Mutating a minibinder against a bacterial PEGA domain-containing protein

Target, a bacterial PEGA domain-containing protein: MARLVRVETDPPGASVLLESGASIGKTPLRMDVASLPGGKIVLSRDGYRRLSVPTDALAAGPAFRVELQPLIGTVEAIQAIPWAKVYLGSRLLGETPLTAVRLPAGEQRLRFVNEPLGVDRVRVVVVRPGDNPKIIVPMTGSGRR

Starting binder, 74 residues: SEEEELRRLVRAIREMVRDQREEYKDADDEEDAPALVVLFEFGEDGEGFVVLSEEEVEEMSDDELLEALRRRLQ

Backbone model:
């Protein structure tokens, strides 16, 4: 008896892996849960935590959708000269110097604000899962560096 | 039966959450751990989503989670 399910992830494009490690496609993917050789699949996308999904969860309805969780990178330190408030989006991370800053992996736009100096700068930082080197941002001069 | 299917689903949801947490336990910090959000579509006649966070799954008993799923499947 076929049990068709549409498997979706956010972000899309996650590999759908069998327990053997073999890929059967990328999300979004329609699949027959009854034909699966094992009791689970694994959803995998670079920069995101893997998720093992039991067939009972896949078979619960006509679709299964999950938000993948980014891996976490730790930035050794974030410093600014002379200092700055540091934002990720609307979230204030704190005032420099910050140490052991946990950020989602990937390209992150950090905003550095020093109101007394009238400086508001954005730096795009590529955060790797695991350890990342310190970041130093000058709040004076042309911003060339 | 419907009750049996729901209890299998509860077990599957807990397995998903536990498997991911176990795989990444050394990388997690309690205060900064990301939350798992799971969305399901149910029903043959219409579309319903069940949105469960990792915190909800961890804080609910099996009976509470089953009842939450049952309500959303009405």
């Amino acid at each position: 008896m076929a049990r068709l399910v549409r498997v979706e992830t956010d972000p899309p494009g996650a590999s759908v892996l069998l327990e053997s490690g073999a890929s059967i496609g990328k999300t979004p993917l329609r699949m027959d849960v009854a034909s699966l050789p094992g009791g689970k699949i694994v959803l995998s996308r670079d920069g995101y935590r893997r998720l093992s999904v039991p067939t009972d969860a896949l078979a619960a309805g006509p679709a299964f959708r999950v938000e993948l969780q980014p891996l976490i990178g730790t930035v050794e330190a974030i410093q600014a000269i002379p200092w700055a408030k540091v934002y990720l989006g609307s979230r204030l991370l704190g005032e420099t110097p910050l140490t052991a800053v946990r950020l989602p992996a990937g390209e992150q736009r950090l905003r550095f604000v020093n109101e007394p100096l009238g400086v508001d700068r954005v730096r795009v930082v590529v955060v790797r899962p695991g350890d990342n080197p310190k970041i130093i941002v000058p709040m004076t001069g042309s911003g060339r560096r | 039966s419907e009750e049996e299917e729901l209890r299998r689903l509860v077990r599957a949801i807990r397995e998903m959450v536990r498997d991911q947490r176990e795989e990444y336990k050394d990388a997690d910090d309690e205060e900064d751990a990301p939350a798992l959000v799971v969305l399901f579509e149910f029903g043959e006649d219409g579309e319903g989503f069940v949105v469960l966070s990792e915190e909800e799954v961890e804080e609910m008993s099996d009976d509470e989670l089953l009842e939450a799923l049952r309500r959303r499947l009405q």

The site spanned a target strand around Arg65, a helix carrying Ala57 and Ala60, and a loop around Arg49. The binder's first helix lay across target Pro54 and Ala57, its first strand paired with the target strand, and the loop between them approached target Arg49 and Arg102.

All structures and outcomes here are model predictions, not experimental results. Each step mutated the incumbent, the best design so far, and was compared with it. Residues belong to the binder unless marked as the target's.

The first step, Tyr24→Gly, Asp29→Gly and Ala35→Pro, was expected to reduce affinity. Tyr24 had rested against target Arg49 and Leu71 and hydrogen-bonded to the backbone of target Arg50, whereas glycine only grazed that region. Position 35 lost its backbone hydrogen bond to target Gln69, and Asp29 had little contact to lose. Removing the ring was a plausible cost.

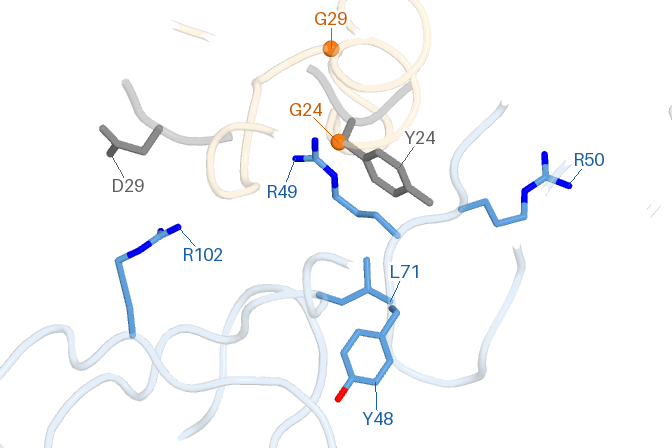
Tyr24→Gly and Asp29→Gly near target Arg49, Arg50 and Arg102, with old side chains gray, new ones orange and target residues blue. Throughout, dashed lines are the polar contacts of just the one model drawn; some don't hold up in repeat predictions, and the text doesn't count them.

Arg8→Asn, Leu39→Ser and Phe40→Gln lowered predicted affinity. Asn8 scarcely reached target Asp56, which arginine had leaned on. Ser39 kept the backbone pairing with target Arg65. Gln40 found hydrogen bonds to the target backbone at Ala57 and Ala63, but these may have been poor compensation for an aromatic ring against nonpolar target Ala57 and Phe64.

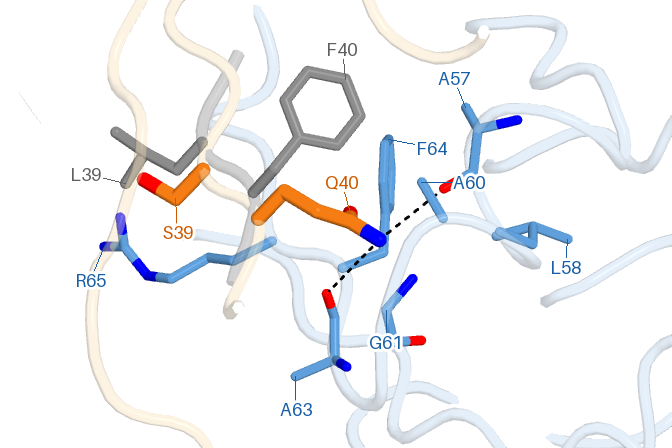
Phe40→Gln and Leu39→Ser beside target Ala57, Ala63, Phe64 and Arg65.

With Ala12→Val and Leu39→Phe, expected affinity fell sharply. The binder could not be placed reliably, so there were no new contacts to read. Ala12 had sat against target Pro54, Asp56 and Ala57, where a branched side chain may not have fitted.

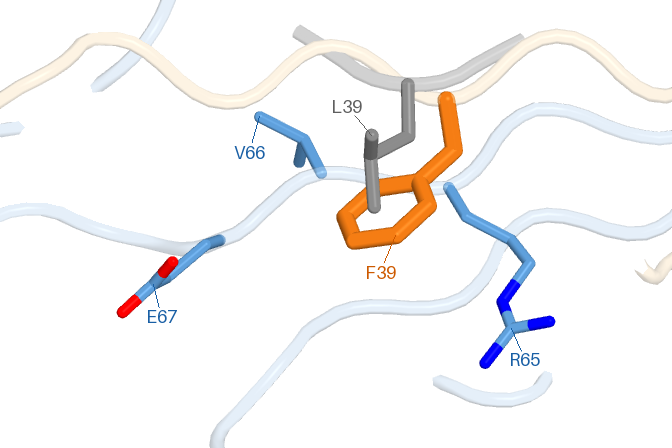
Leu39→Phe near target Arg65, Val66 and Glu67.

Gln20→Asn, Asp28→Gln and Leu39→Val were expected to reduce affinity greatly, and the binding mode was again uncertain. Gln20 had reached target Arg49, Arg50 and Leu51, Asp28 had formed a salt bridge with target Arg49, and Leu39 had paired with the target strand. A shorter reach or a lost charge could have mattered, but the cause remained unresolved.

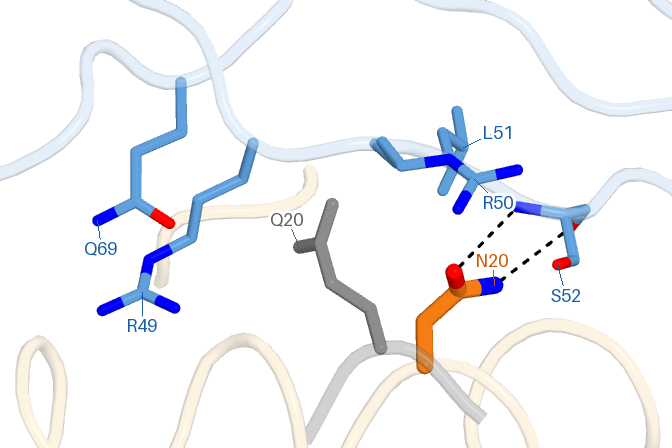
Gln20→Asn near target Arg49, Arg50 and Leu51.

Next came Gln20→Tyr, Glu30→Leu and Val37→Lys, which were expected to enhance affinity. Tyr20 lay against target Arg49 and Leu51, trading a hydrogen bond to the target's Arg50 backbone for one to its Arg49. Glu30 had made no lasting contact, but leucine settled against target Ile72, Arg102 and Pro104, a largely nonpolar patch. Lys37 extended the backbone pairing to target Glu67, and Asp29 gained a salt bridge with target Arg49 as Asp32 lost one with target Arg102. Any of these gains could have helped, and all three mutations entered the incumbent.

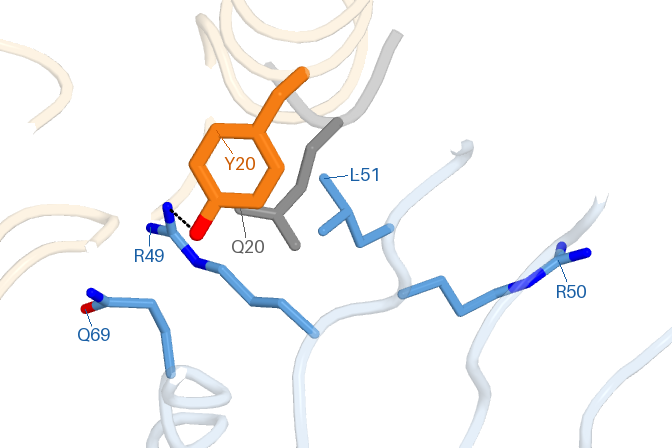
Gln20→Tyr beside target Arg49, Leu51 and Gln69.

Glu23→Lys and Asp29→Ser left predicted affinity about the same. Position 23 still only brushed target Arg50. Ser29 gave up the salt bridge with target Arg49 but made a backbone hydrogen bond to target Arg102, while Asp28 gained one to target Arg49. The loop apparently compensated, and the incumbent stayed.

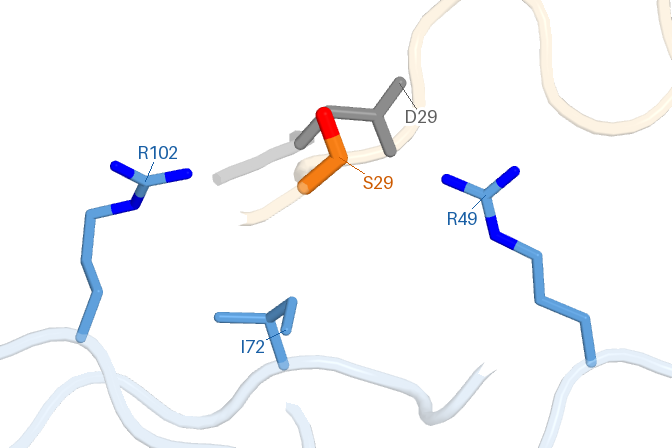
Asp29→Ser near target Arg49, Ile72 and Arg102.

The combination of Glu23→Tyr, Glu31→Phe and Phe42→His was expected to reduce affinity substantially. Tyr23 gained contact with target Arg50, and Phe31 with target Ile72 and Pro104. However, the more polar His42 left target Ala60 and Gly61, and both Leu36 and Val38 came away from target Val66. Added contacts elsewhere apparently could not offset loosening along the strand.

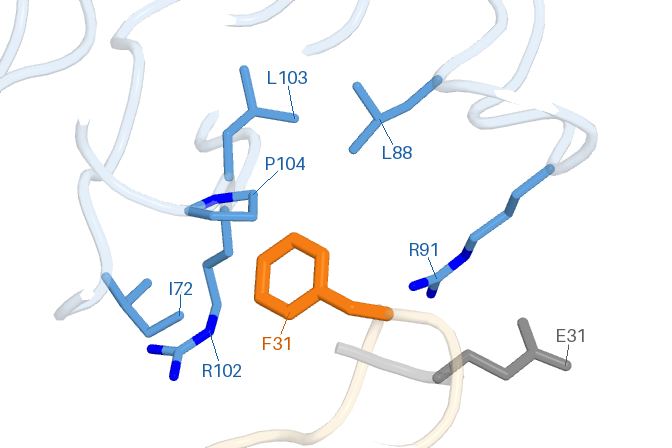
Glu31→Phe near target Ile72, Arg102 and Pro104.

Predicted affinity dropped with Tyr24→Gly, Glu41→Asp and Gly43→Asp. Glycine again forfeited the ring's contact with target Arg49 and its hydrogen bond to target Arg50. The shorter Asp41 lost a salt bridge with target Arg6 and the backbone pairing with target Ala63, while position 43 stayed marginal. Either loss could have explained the decline.

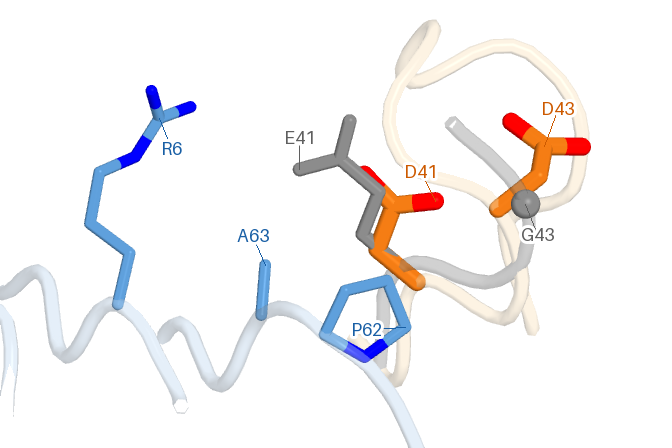
Glu41→Asp and Gly43→Asp near target Arg6, Pro62 and Ala63.

Glu5→Arg and Val38→Phe raised expected affinity and were carried forward. Phe38 touched target Phe64 and Val66 as valine had, but its larger ring probably covered this hydrophobic surface more fully. Glu5 had made no stable contact, and Arg5 came near the like-charged target Arg3, so the contacts suggested no benefit there. The two mutations were never separated.

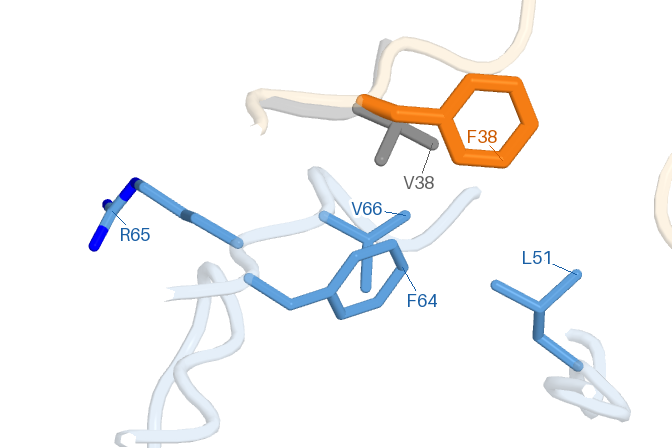
Val38→Phe beside target Leu51, Phe64 and Val66.

Tyr24→Ser with Leu36→Ile brought a large fall in predicted affinity. Ser24 hydrogen-bonded to target Arg49 but lost the ring's packing and the bond to target Arg50. Ile36 touched target Leu51 instead of target Val66, and Asp28 and Leu30 both let go of target Arg102. Branching nearer the backbone at position 36 may have displaced the loop.

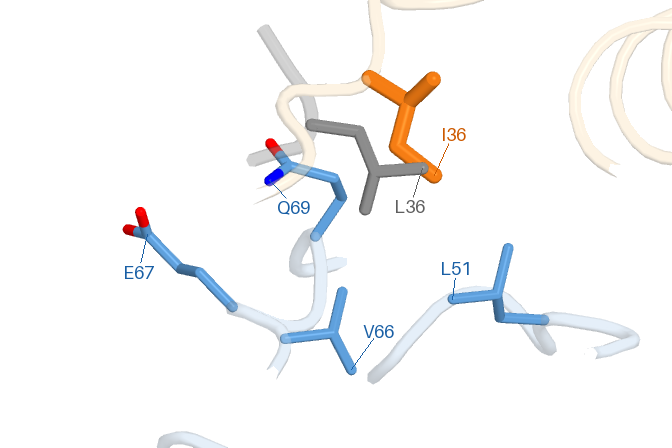
Leu36→Ile near target Leu51, Val66 and Gln69.

Asp28→Ile, Asp29→Asn and Ala35→Pro were expected to reduce affinity markedly. Ile28 lay against target Ile72 and Arg102 but could not keep the salt bridge to that arginine. Asn29 lost both its salt bridge with target Arg49 and its backbone bond to target Arg102, while position 35 remained peripheral. Removing both acids beside these arginines was the likeliest cost.

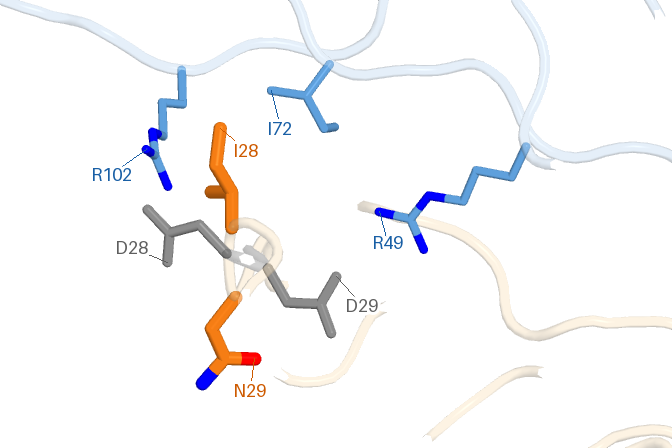
Asp28→Ile and Asp29→Asn near target Arg49, Ile72 and Arg102.

After Phe40→Gln and Gly43→Leu, expected affinity was lower. Gln40 touched target Ala60 and hydrogen-bonded to the backbone of target Ala63, but abandoned the ring's contacts with target Ala57 and Phe64. Leu43, like glycine, only skimmed target Pro62. As in the second step, a polar amide seemed a poor substitute for Phe40.

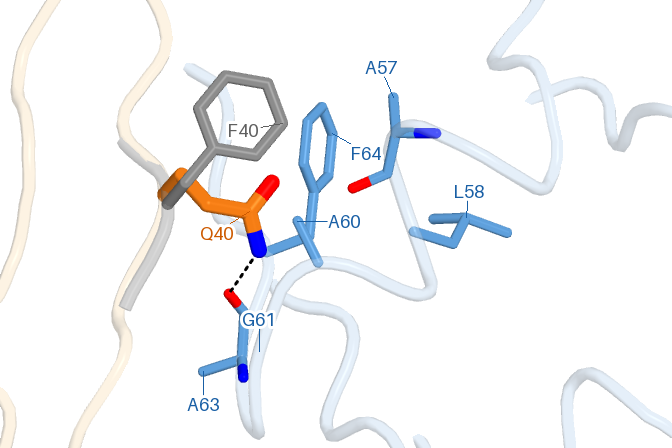
Phe40→Gln beside target Ala57, Ala60, Ala63 and Phe64.

Asp29→Ile and Pro34→Tyr were expected to reduce affinity. Ile29 lost the aspartate's bonds to target Arg49 and Arg102. Tyr34 reached target Pro70 and Pro104, and the backbone bond to target Gln69 passed from position 34 to Ala35. Meanwhile Leu30 slipped off target Ile72 and Arg102, and Asp32 lost a salt bridge with target Arg91, suggesting an unfavorable shift of the loop.

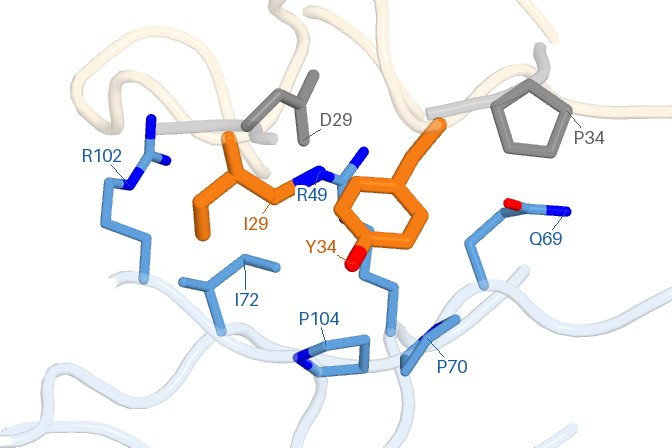
Pro34→Tyr and Asp29→Ile near target Arg49, Pro70, Arg102 and Pro104.

For Glu23→Asn, Leu36→Ile and Phe42→Tyr, the prediction was much weaker binding. None of the new residues held a lasting contact. Position 36 left target Val66, position 42 left target Ala60, and Asp28, Asp29 and Leu30 lost interactions with target Arg102. This echoed the earlier designs carrying Ile36 or a more polar ring at 42, without isolating either.

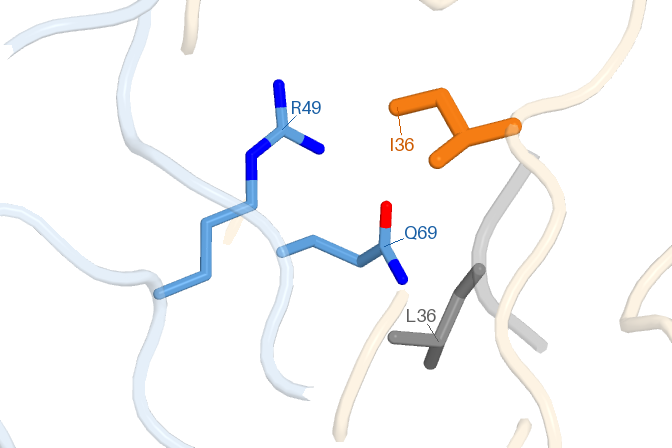
Leu36→Ile near target Arg49 and Gln69, with the old binder laid onto the new pose.

Glu23→Arg and Ala33→Gln were expected to enhance affinity, and both joined the incumbent. Arg23 only brushed target Arg50 and Ser52, much as its predecessor had brushed the former. Gln33 reached the backbone of target Pro70 with a hydrogen bond that alanine's side chain could not offer. Leu30 gained contact with target Leu103 and Gly43 paired with the backbone of target Ala60, although Asp19 lost its salt bridge with target Lys40. The benefit may have been spread across the interface.

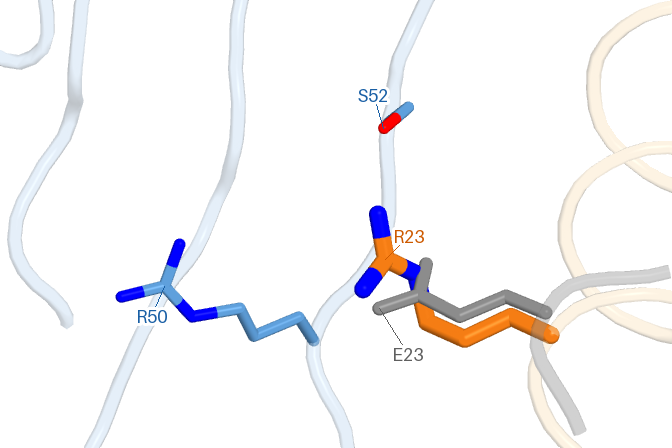
Glu23→Arg near target Arg50 and Ser52.

Ala12→Val and Met16→Phe cut predicted affinity steeply. Val12 kept target Asp56 and Ala57 but lost target Pro54, as did Glu15. Phe16 retained methionine's contacts with target Leu51, Val53 and Pro54 but no longer reached target Phe64. Bulkier, stiffer side chains may have kept the helix from seating closely.

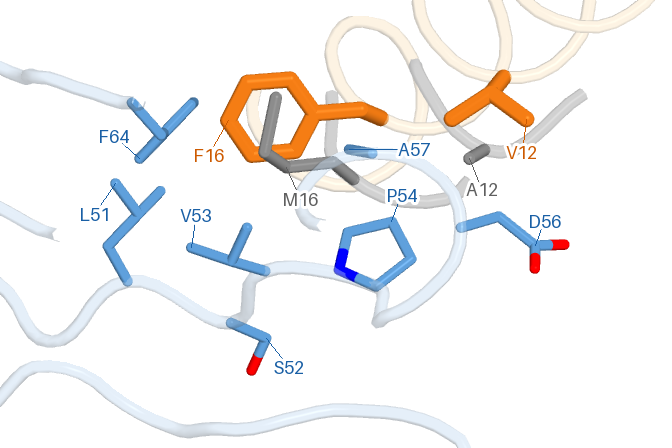
Met16→Phe and Ala12→Val near target Val53, Pro54, Ala57 and Phe64.

Tyr20→Glu, Glu41→Phe and Val50→Pro were expected to reduce affinity greatly. Glu20 formed a salt bridge with target Arg49 but surrendered the ring's contacts with target Leu51 and Gln69. Phe41 lost the backbone pairing with target Ala63, and Lys37 lost its own with target Glu67. Position 50 made no stable target contact before or after, but proline lacks a backbone amide hydrogen and may have disturbed the binder's second strand.

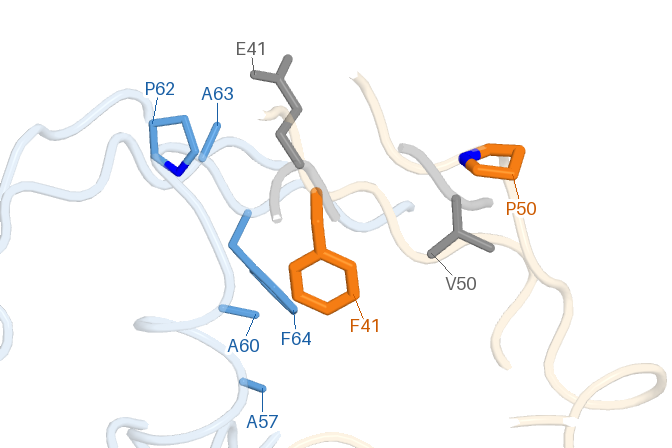
Glu41→Phe and Val50→Pro, shown with target Pro62, Ala63 and Phe64.

Ala35→Pro and Leu39→Gln made no appreciable difference to expected affinity and were not kept. Position 35 still hardly met target Gln69, and Gln39 preserved both the backbone pairing and the packing with target Arg65. This suggested that leucine was not essential at 39, and that Pro35 had probably not driven the earlier declines.

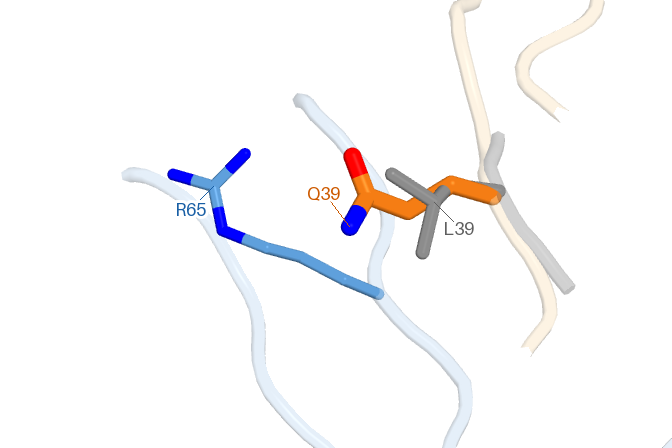
Leu39→Gln beside target Arg65.

The best design carried Glu5→Arg, Gln20→Tyr, Glu23→Arg, Glu30→Leu, Ala33→Gln, Val37→Lys and Val38→Phe. Its predicted affinity was far above that of the start, and its interface was modelled with confidence.

Final binder: SEEERLRRLVRAIREMVRDYRERYKDADDLEDQPALKFLFEFGEDGEGFVVLSEEEVEEMSDDELLEALRRRLQ

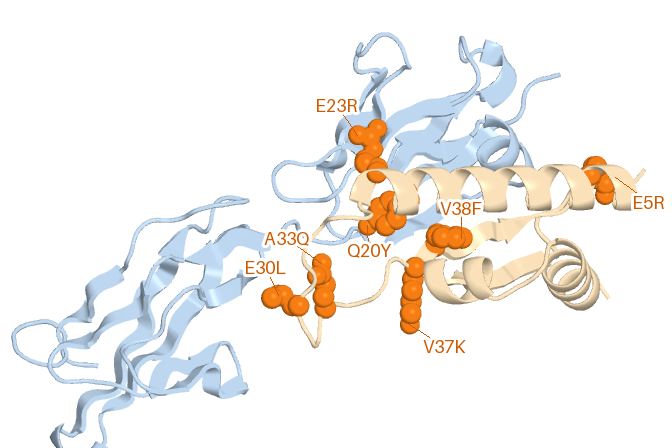
The final complex, with the target pale blue, the binder pale orange and side chains that differ from the start as orange spheres.

Although no mutation was tested alone, the predictions favored a consistent pattern. Along the strand, they favored backbone pairing from Lys37 through Glu41 with target Glu67, Arg65 and Ala63. Beside it, they favored Leu36 and phenylalanines at 38, 40 and 42 over target Val66, Phe64, Ala57 and Ala60. On the helix, they favored a small Ala12 and a flexible Met16 around target Pro54, and tyrosines at 20 and 24 against target Arg49. In the loop, they favored hydrophobic Leu30 on target Ile72 and Pro104, a hydrogen-bond donor at 33, and some acidic character at 28 and 29 near the target's arginines.

The changes to avoid, on these predictions, were added bulk at 12 and 16, loss of either tyrosine ring, isoleucine at 36, more polar side chains at 40 or 42, and anything that broke the strand pairing. New contacts were seldom favored when they came at the expense of these.